Biochemist: The target is the ribosomal protein L7/L12 C-terminal domain-containing protein from Kytococcus.

Target sequence: MGIANFLGLTGGVDTEREVVRLRRRVATLEAQVAELARATGADLRFVAPEPAVSDEVRQLALSGRQIAAIKLHREQTGAGLAEAKQHVDEVVDGRA

Starting nanobody, with residues numbered sequentially along each chain: EVQLVESGGGLVQAGGSLRLSCVASGIDISRRMVAWYRQPPGNERDWVATINPREPLSADSVKGRFTVSRDNAKNTLYLQMNSLEPEDTATYYCWDNKDDIWGQGTLVTVSS

Folding the sequences together gives this model.
Amino acid sequence: MGIANFLGLTGGVDTEREVVRLRRRVATLEAQVAELARATGADLRFVAPEPAVSDEVRQLALSGRQIAAIKLHREQTGAGLAEAKQHVDEVVDGRA
Amino acid sequence: EVQLVESGGGLVQAGGSLRLSCVASGIDISRRMVAWYRQPPGNERDWVATINPREPLSADSVKGRFTVSRDNAKNTLYLQMNSLEPEDTATYYCWDNKDDIWGQGTLVTVSS
């Protein structure tokens, strides 16, 4: 079955179907943001980019707890280890 | 060889101020994440404040009272400590994240 029970433990939802639903929702939201930008005259190029890491991850990284920061970032985003470490290293180095 | 040397500790009355210095050698402090930690008597070492090339950050327990800064020309990290309390009594250490190097520490004693 392609359904990974996300809760692993209950009558869960087909994970692949949920990814498709979430992608459609994201596309809808992006279209709505673009329409609002057009309606208000906002230039999306000057909207602050989404932060690479959460405030909690940032605080862990800057307080010298990089392993915990990487772990939390992976939990929050689903990122692989290498990607998560890269994002945390960027915070430590002052590039993000 | 990376070396960090703290100075500026001493005895101060509650409500007073001190400025700690950490002179670095073997690294360019402007390109590093460097931090202050403190170890109160009989306790574990606690994070106090960090500065990296982009920004400073302070622990909630000292926010508004302690300010971390650096002087790149002197390759020196500072900790300005205001409104000192007896609970701030500790040995204060400078730390370089990349090489995991600690200074020898400087003792701050805050009397009531």
């Amino acid at each position: 079955m392609g359904i990974a029970n996300f809760l692993g433990l209950t009558g869960g939802v087909d994970t692949e179907r949920e990814v498709v639903r979430l992608r459609r929702r994201v596309a809808t939201l992006e279209a709505q943001v673009a329409e609002l930008a057009r309606a208000t005259g906002a230039d999306l190029r000057f909207v602050a980019p989404e932060p690479a890491v959460s405030d909690e991850v940032r605080q862990l990284a800057l307080s010298g707890r990089q392993i915990a920061a990487i772990k939390l970032h992976r939990e929050q985003t689903g990122a692989g280890l290498a990607e998560a470490k890269q994002h945390v290293d960027e915070v430590v180095d002052g590039r993000a | 060889e990376v070396q960090l040397v703290e100075s500026g500790g001493g005895l101060v009355q509650a409500g007073g101020s001190l400025r700690l210095s950490c002179v670095a050698s073997g690294i360019d402090i402007s390109r590093r994440m460097v931090a202050w930690y403190r170890q109160p008597p009989g306790n574990e070492r606690d994070w106090v404040a960090t500065i990296n090339p982009r920004e400073p950050l302070s622990a909630d327990s000292v926010k508004g009272r302690f300010t971390v800064s650096r002087d790149n020309a002197k390759n020196t990290l500072y900790l300005q400590m205001n409104s000192l309390e007896p609970e701030d009594t500790a040995t204060y250490y400078c730390w370089d994240n990349k090489d995991d190097i600690w200074g020898q520490g400087t003792l701050v004693t805050v009397s009531s």

Structural biologist: Every structure and outcome here is a computed prediction, with no experiment to confirm it.

Biochemist: Take L57→A in the binder's CDR2 loop with N97→Q in CDR3. L57 rests against target Q59 and L62, and N97 hydrogen-bonds to target Q66. Is this variant predicted to outperform the starting design at binding?

Structural biologist: Yes, it is, and it becomes the current lead with both swaps. A57 keeps only target L62, while Q97 leaves target Q66 for V92. Binder W47 now reaches target Q59 and L62, and binder R54 sits near the similarly charged target R58. The smaller alanine may let W47 settle closer, but neither swap can be credited alone.

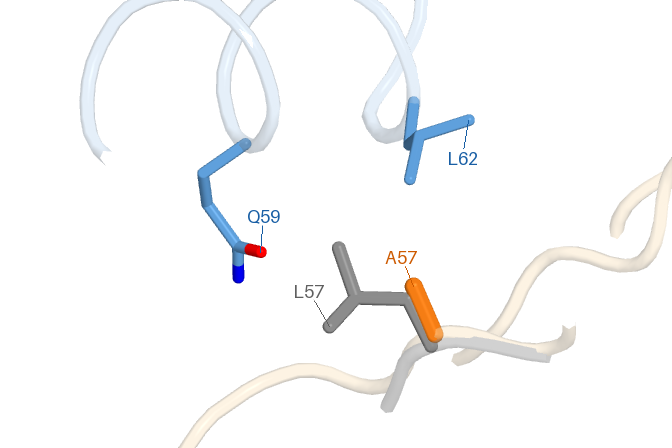
Binder L57→A beside target Q59 and L62, with the old side chain gray, the new one orange and target residues blue. In every panel, a dashed line is a polar contact in that particular model; the text follows the consensus of the predictions, so the two can differ.

Biochemist: Binder N52 hydrogen-bonds to the backbone of target V91 and V92, and binder W95 lies against target G64. Would N52→S with W95→L be expected to bind less well than the current lead?

Structural biologist: Yes, far less well. No reliable bound arrangement emerges. Both replacements are smaller and may fall short of their partners, though their effects can't be separated.

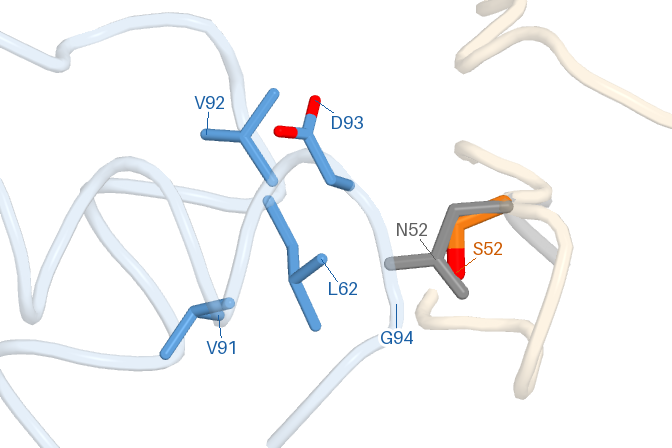
N52→S overlaid on the lead's pose, with target L62, V91, V92, D93 and G94.

Biochemist: Binder D28, in CDR1, has no consistent contact with the target. True or false: D28→S would boost predicted affinity.

Structural biologist: False; predicted affinity drops sharply. Serine makes no lasting contact either, and binder N52 loses its bond to the target's V92 backbone. An indirect effect through loop shape is possible.

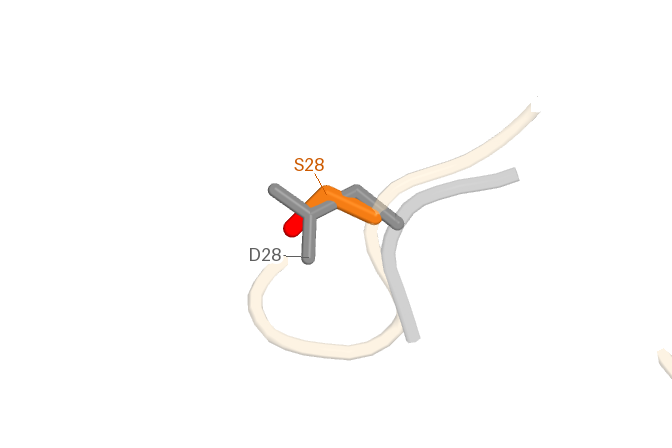
D28→S, with no target residue near enough to draw.

Biochemist: Its neighbour I29 also lacks a steady target contact. With I29→L, would the modelled complex be more or less stable?

Structural biologist: Much less stable than the lead's, in the prediction. Leucine gains no contact, and the same bond between binder N52 and target V92 disappears. Isoleucine's branching may help support the binding loops, although the contacts hardly explain so large a loss.

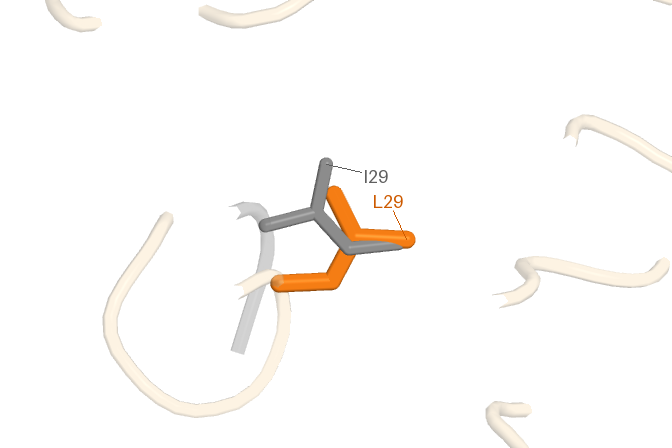
I29→L, with no target residue within drawing range.

Biochemist: Binder S58 hydrogen-bonds through its backbone to target Q59. For predicted binding, is S58→Y an upgrade or a downgrade?

Structural biologist: A large predicted downgrade, leaving the binder's placement uncertain. Tyrosine has the same backbone atoms, so perhaps its bulk disturbs how this stretch of CDR2 sits.

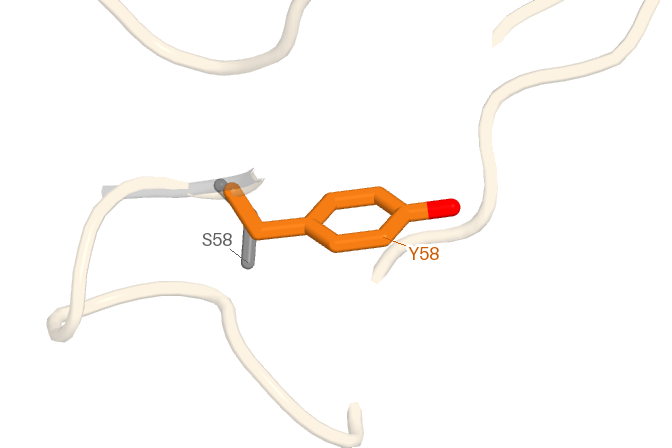
Binder S58→Y, with no target residue close enough to show.

Biochemist: Binder P53, in CDR2, touches target D93. Is the P53→Q variant predicted to outperform the current lead at binding?

Structural biologist: No, it is predicted to underperform badly. Glutamine still touches target D93 and adds a hydrogen bond to its backbone, and binder N52 gains contact with target G94. However, binder E55 comes away from target L62. Proline's rigidity may be worth more than the added contacts.

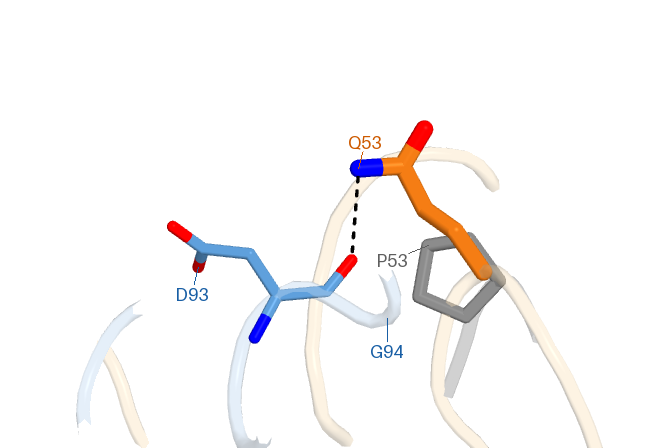
P53→Q beside target D93 and G94.

Biochemist: Binder R54 lies against target G94 and A96 and bonds to the A96 backbone, but its positive charge is close to target R58. Would R54→N be expected to bind less well than the lead?

Structural biologist: Yes, by a wide margin, and there is no trustworthy pose to inspect. Asparagine removes the like charge but may be too short to reach the target's tail.

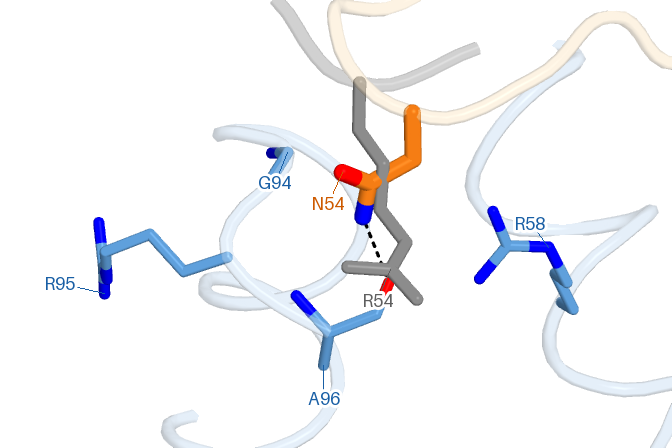
R54→N with target R58, G94, R95 and A96.

Biochemist: Binder W95, in CDR3, covers target G64. True or false: W95→S alone would raise computed affinity.

Structural biologist: False; computed affinity falls steeply, and the binding geometry is unresolved. Glycine leaves the target's loop backbone accessible to a broad, flat ring, which serine probably cannot replace. This also shows that losing the tryptophan is costly even with binder N52 intact.

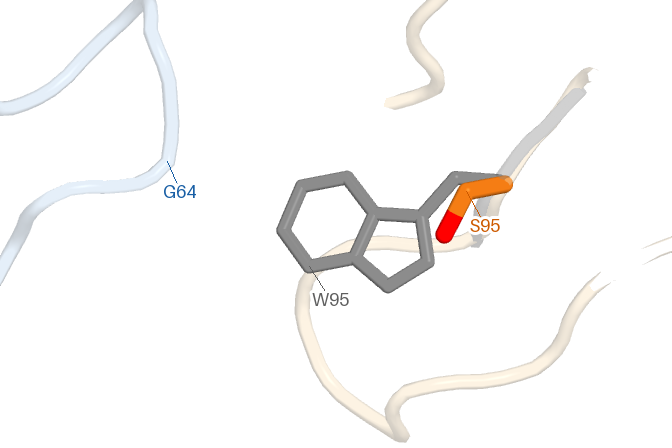
W95→S overlaid on the lead's pose, beside target G64.

Biochemist: Return to binder R54 and its contacts with target G94 and A96. With R54→Y, would the modelled complex be more or less stable?

Structural biologist: Far less stable, as modelled, with no dependable docking. Bulk alone seems insufficient. Arginine's flexible reach and hydrogen-bond donors may be what suits the end of the target chain.

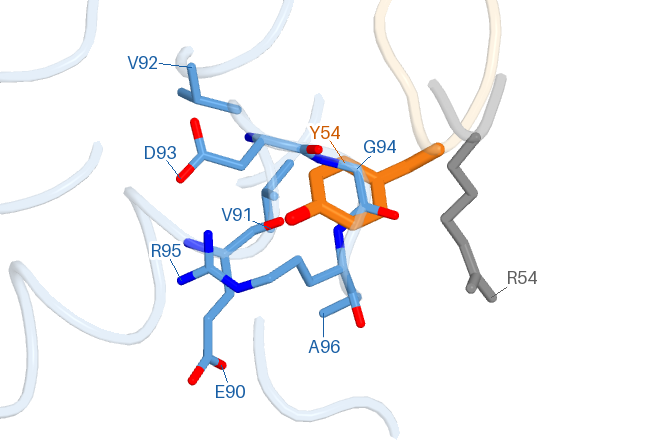
R54→Y overlaid on the lead's pose, with target residues E90 through A96.

Biochemist: Binder E55 forms a salt bridge with target R58 and leans on target L62. Is E55→G a predicted upgrade or downgrade for binding?

Structural biologist: A severe predicted downgrade. Glycine holds neither contact, although binder W47 gains a hydrogen bond to the target's L62 backbone. That apparently cannot make up for the lost charge pairing and packing.

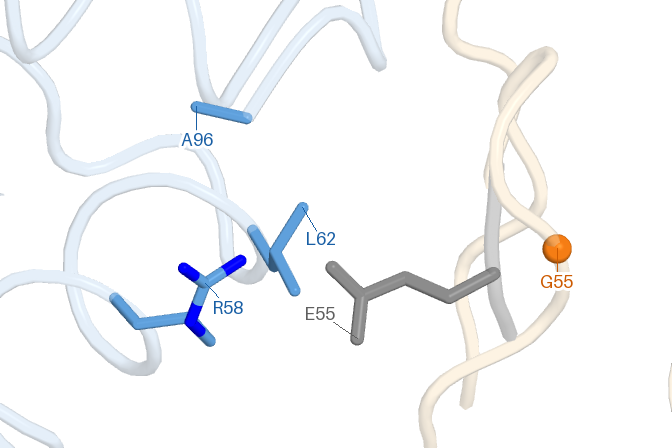
E55→G with target R58, L62 and A96.

Biochemist: What about S58→G, where the binder's backbone bonds to target Q59? Is that variant expected to outperform the lead?

Structural biologist: No, it is expected to bind far worse, and its position on the target is unclear. With tyrosine and glycine both unfavourable, serine may offer small size without too much flexibility. The backbone contact alone doesn't explain it.

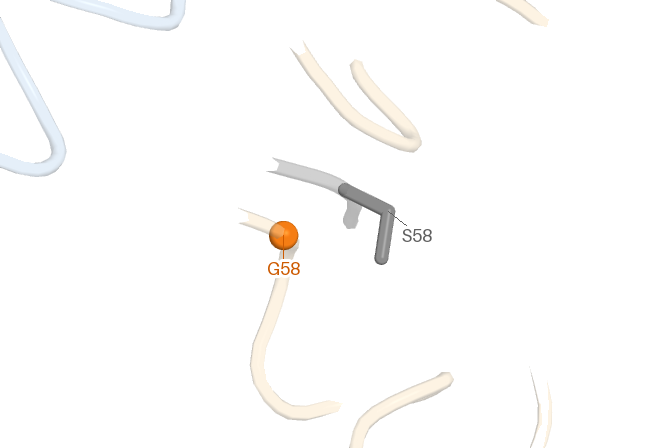
Binder S58→G, with no target residue near enough to include.

Biochemist: E55→N puts a polar amide where the binder's glutamate meets target R58 and L62. Would it bind less well than the current lead in the prediction?

Structural biologist: Yes, predicted binding is much weaker, with no convincing pose. Asparagine is shorter and neutral. Together with the glycine result, that suggests the site needs negative charge, reach or both.

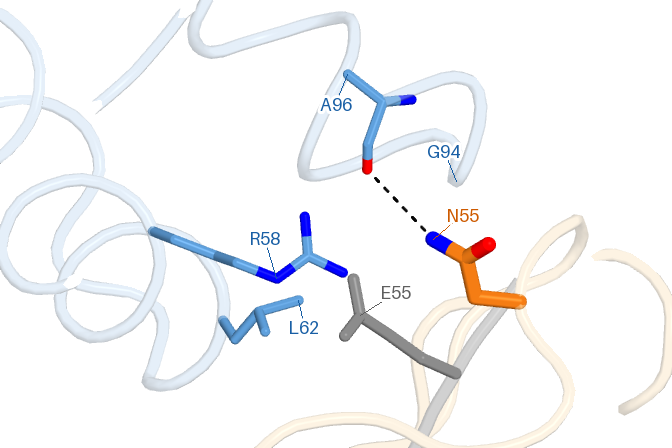
E55→N with target R58, L62, G94 and A96.

Biochemist: Binder M33, in CDR1, nestles against target L62 and V92, while binder P53 meets target D93. True or false: M33→R with P53→N would boost predicted affinity.

Structural biologist: False; predicted affinity goes far down, and the new contacts can't be read reliably. Arginine may put charge against a hydrophobic patch, and asparagine may loosen CDR2. Either or both could be responsible.

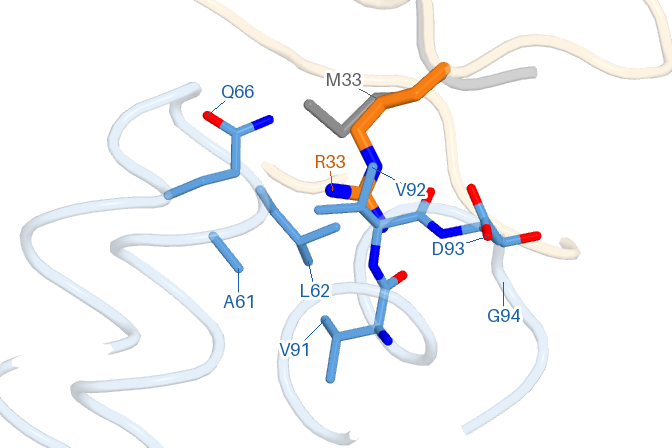
M33→R overlaid on the lead's pose, with target A61, L62, Q66 and V91 through G94.

Biochemist: Binder R54 holds target G94 and A96, and binder E55 pairs with target R58. With R54→S and E55→I together, would the computed complex be more or less stable?

Structural biologist: It is computed to be much less stable, without a well-defined arrangement. Serine probably lacks the reach for the target's tail, and isoleucine cannot form a salt bridge, but I can't apportion the loss.

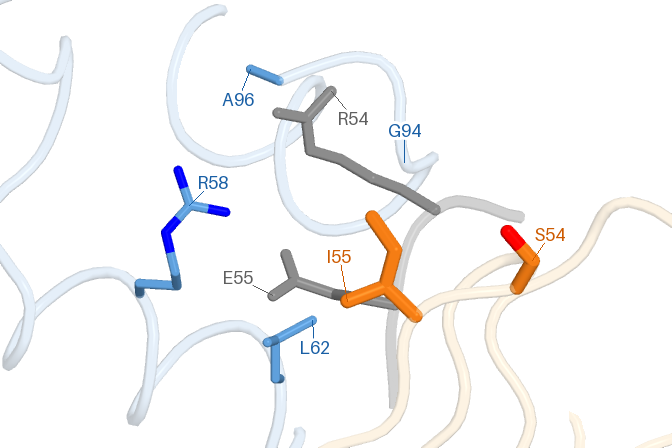
R54→S and E55→I overlaid on the lead's pose, with target R58, L62, G94 and A96.

Biochemist: Binder A57 touches target L62, and binder Q97 touches target V92. For predicted binding, is A57→L with Q97→L an upgrade or a downgrade?

Structural biologist: A major predicted downgrade, with no credible placement. The starting design docks with leucine at binder position 57, so suspicion falls on L97 or the combination. Lying next to a valine need not mean that a purely hydrophobic side chain fits.

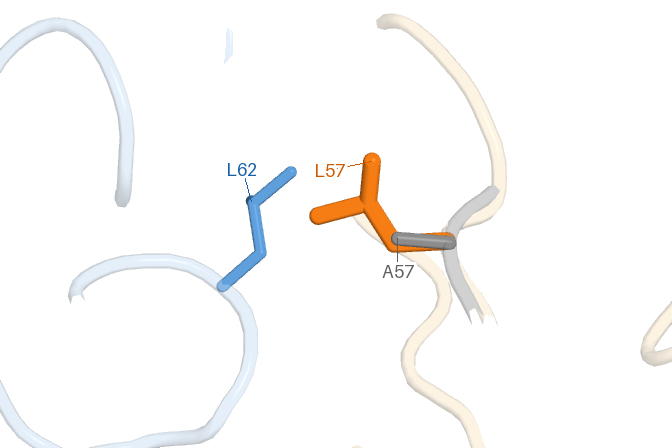
A57→L overlaid on the lead's pose, beside target L62.

Biochemist: P53→V keeps a compact, nonpolar binder residue where proline meets target D93. Is it predicted to outperform the current lead?

Structural biologist: No, its predicted binding is far poorer, and its pose is doubtful. As with glutamine, the likely loss is proline's ring, which restricts the backbone and may hold CDR2 in shape.

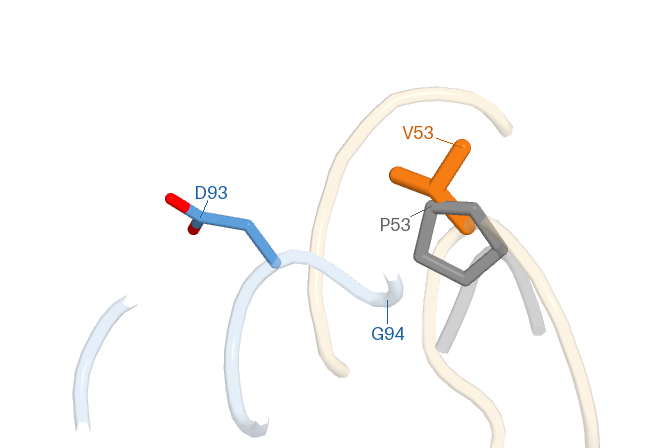
P53→V beside target D93 and G94.

Biochemist: Binder P56, also in CDR2, has no persistent target contact. Would P56→T be expected to bind less well than the current lead?

Structural biologist: No, it is predicted to bind better, and the swap is kept. Threonine makes no steady contact either, and binder W47 loses its contact with target Q59, so the contacts don't explain the gain. A freer backbone here might help neighbouring residues settle.

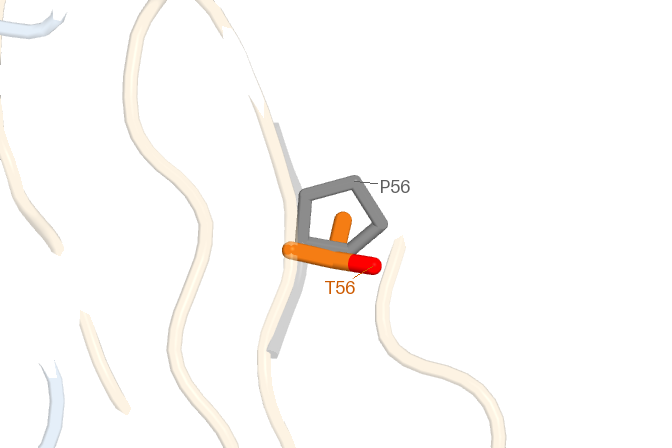
P56→T, with no target residue close enough to appear.

Biochemist: Which design comes out best overall?

Structural biologist: The one carrying P56→T, L57→A and N97→Q. It is predicted to bind far better than the starting design, with moderate confidence in its interface.

Final sequence: EVQLVESGGGLVQAGGSLRLSCVASGIDISRRMVAWYRQPPGNERDWVATINPRETASADSVKGRFTVSRDNAKNTLYLQMNSLEPEDTATYYCWDQKDDIWGQGTLVTVSS

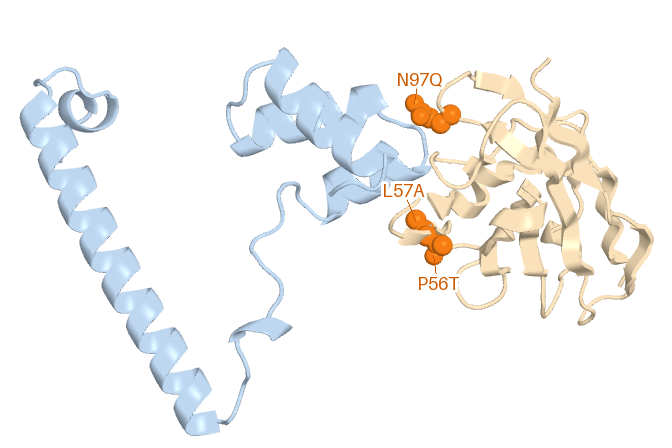
The whole final complex, with the target pale blue, the binder pale orange and the side chains changed from the start as orange spheres.

Biochemist: What does this target want from a binder?

Structural biologist: The predictions favor a CDR2 that reaches both the target helix bearing R58 and L62 and the target's C-terminal stretch. On the binder, that means an amide at N52 for backbone hydrogen bonds, a rigid P53, a long hydrogen-bond donor at R54 and an acidic E55 facing target R58.

Around that loop, the binder's hydrophobic M33 covers target L62 and V92, and its aromatic W95 covers target G64. Binder Y37, W47 and T50 engage target L62 or S63, though no swap tests them. The predictions also favor threonine at binder position 56, and a small A57 together with Q97.

They disfavor shrinking W95, replacing P53 or R54, and neutralizing E55. Binder D28, I29 and S58 are also best left alone, since even side chains with no steady target contact can matter greatly to predicted binding.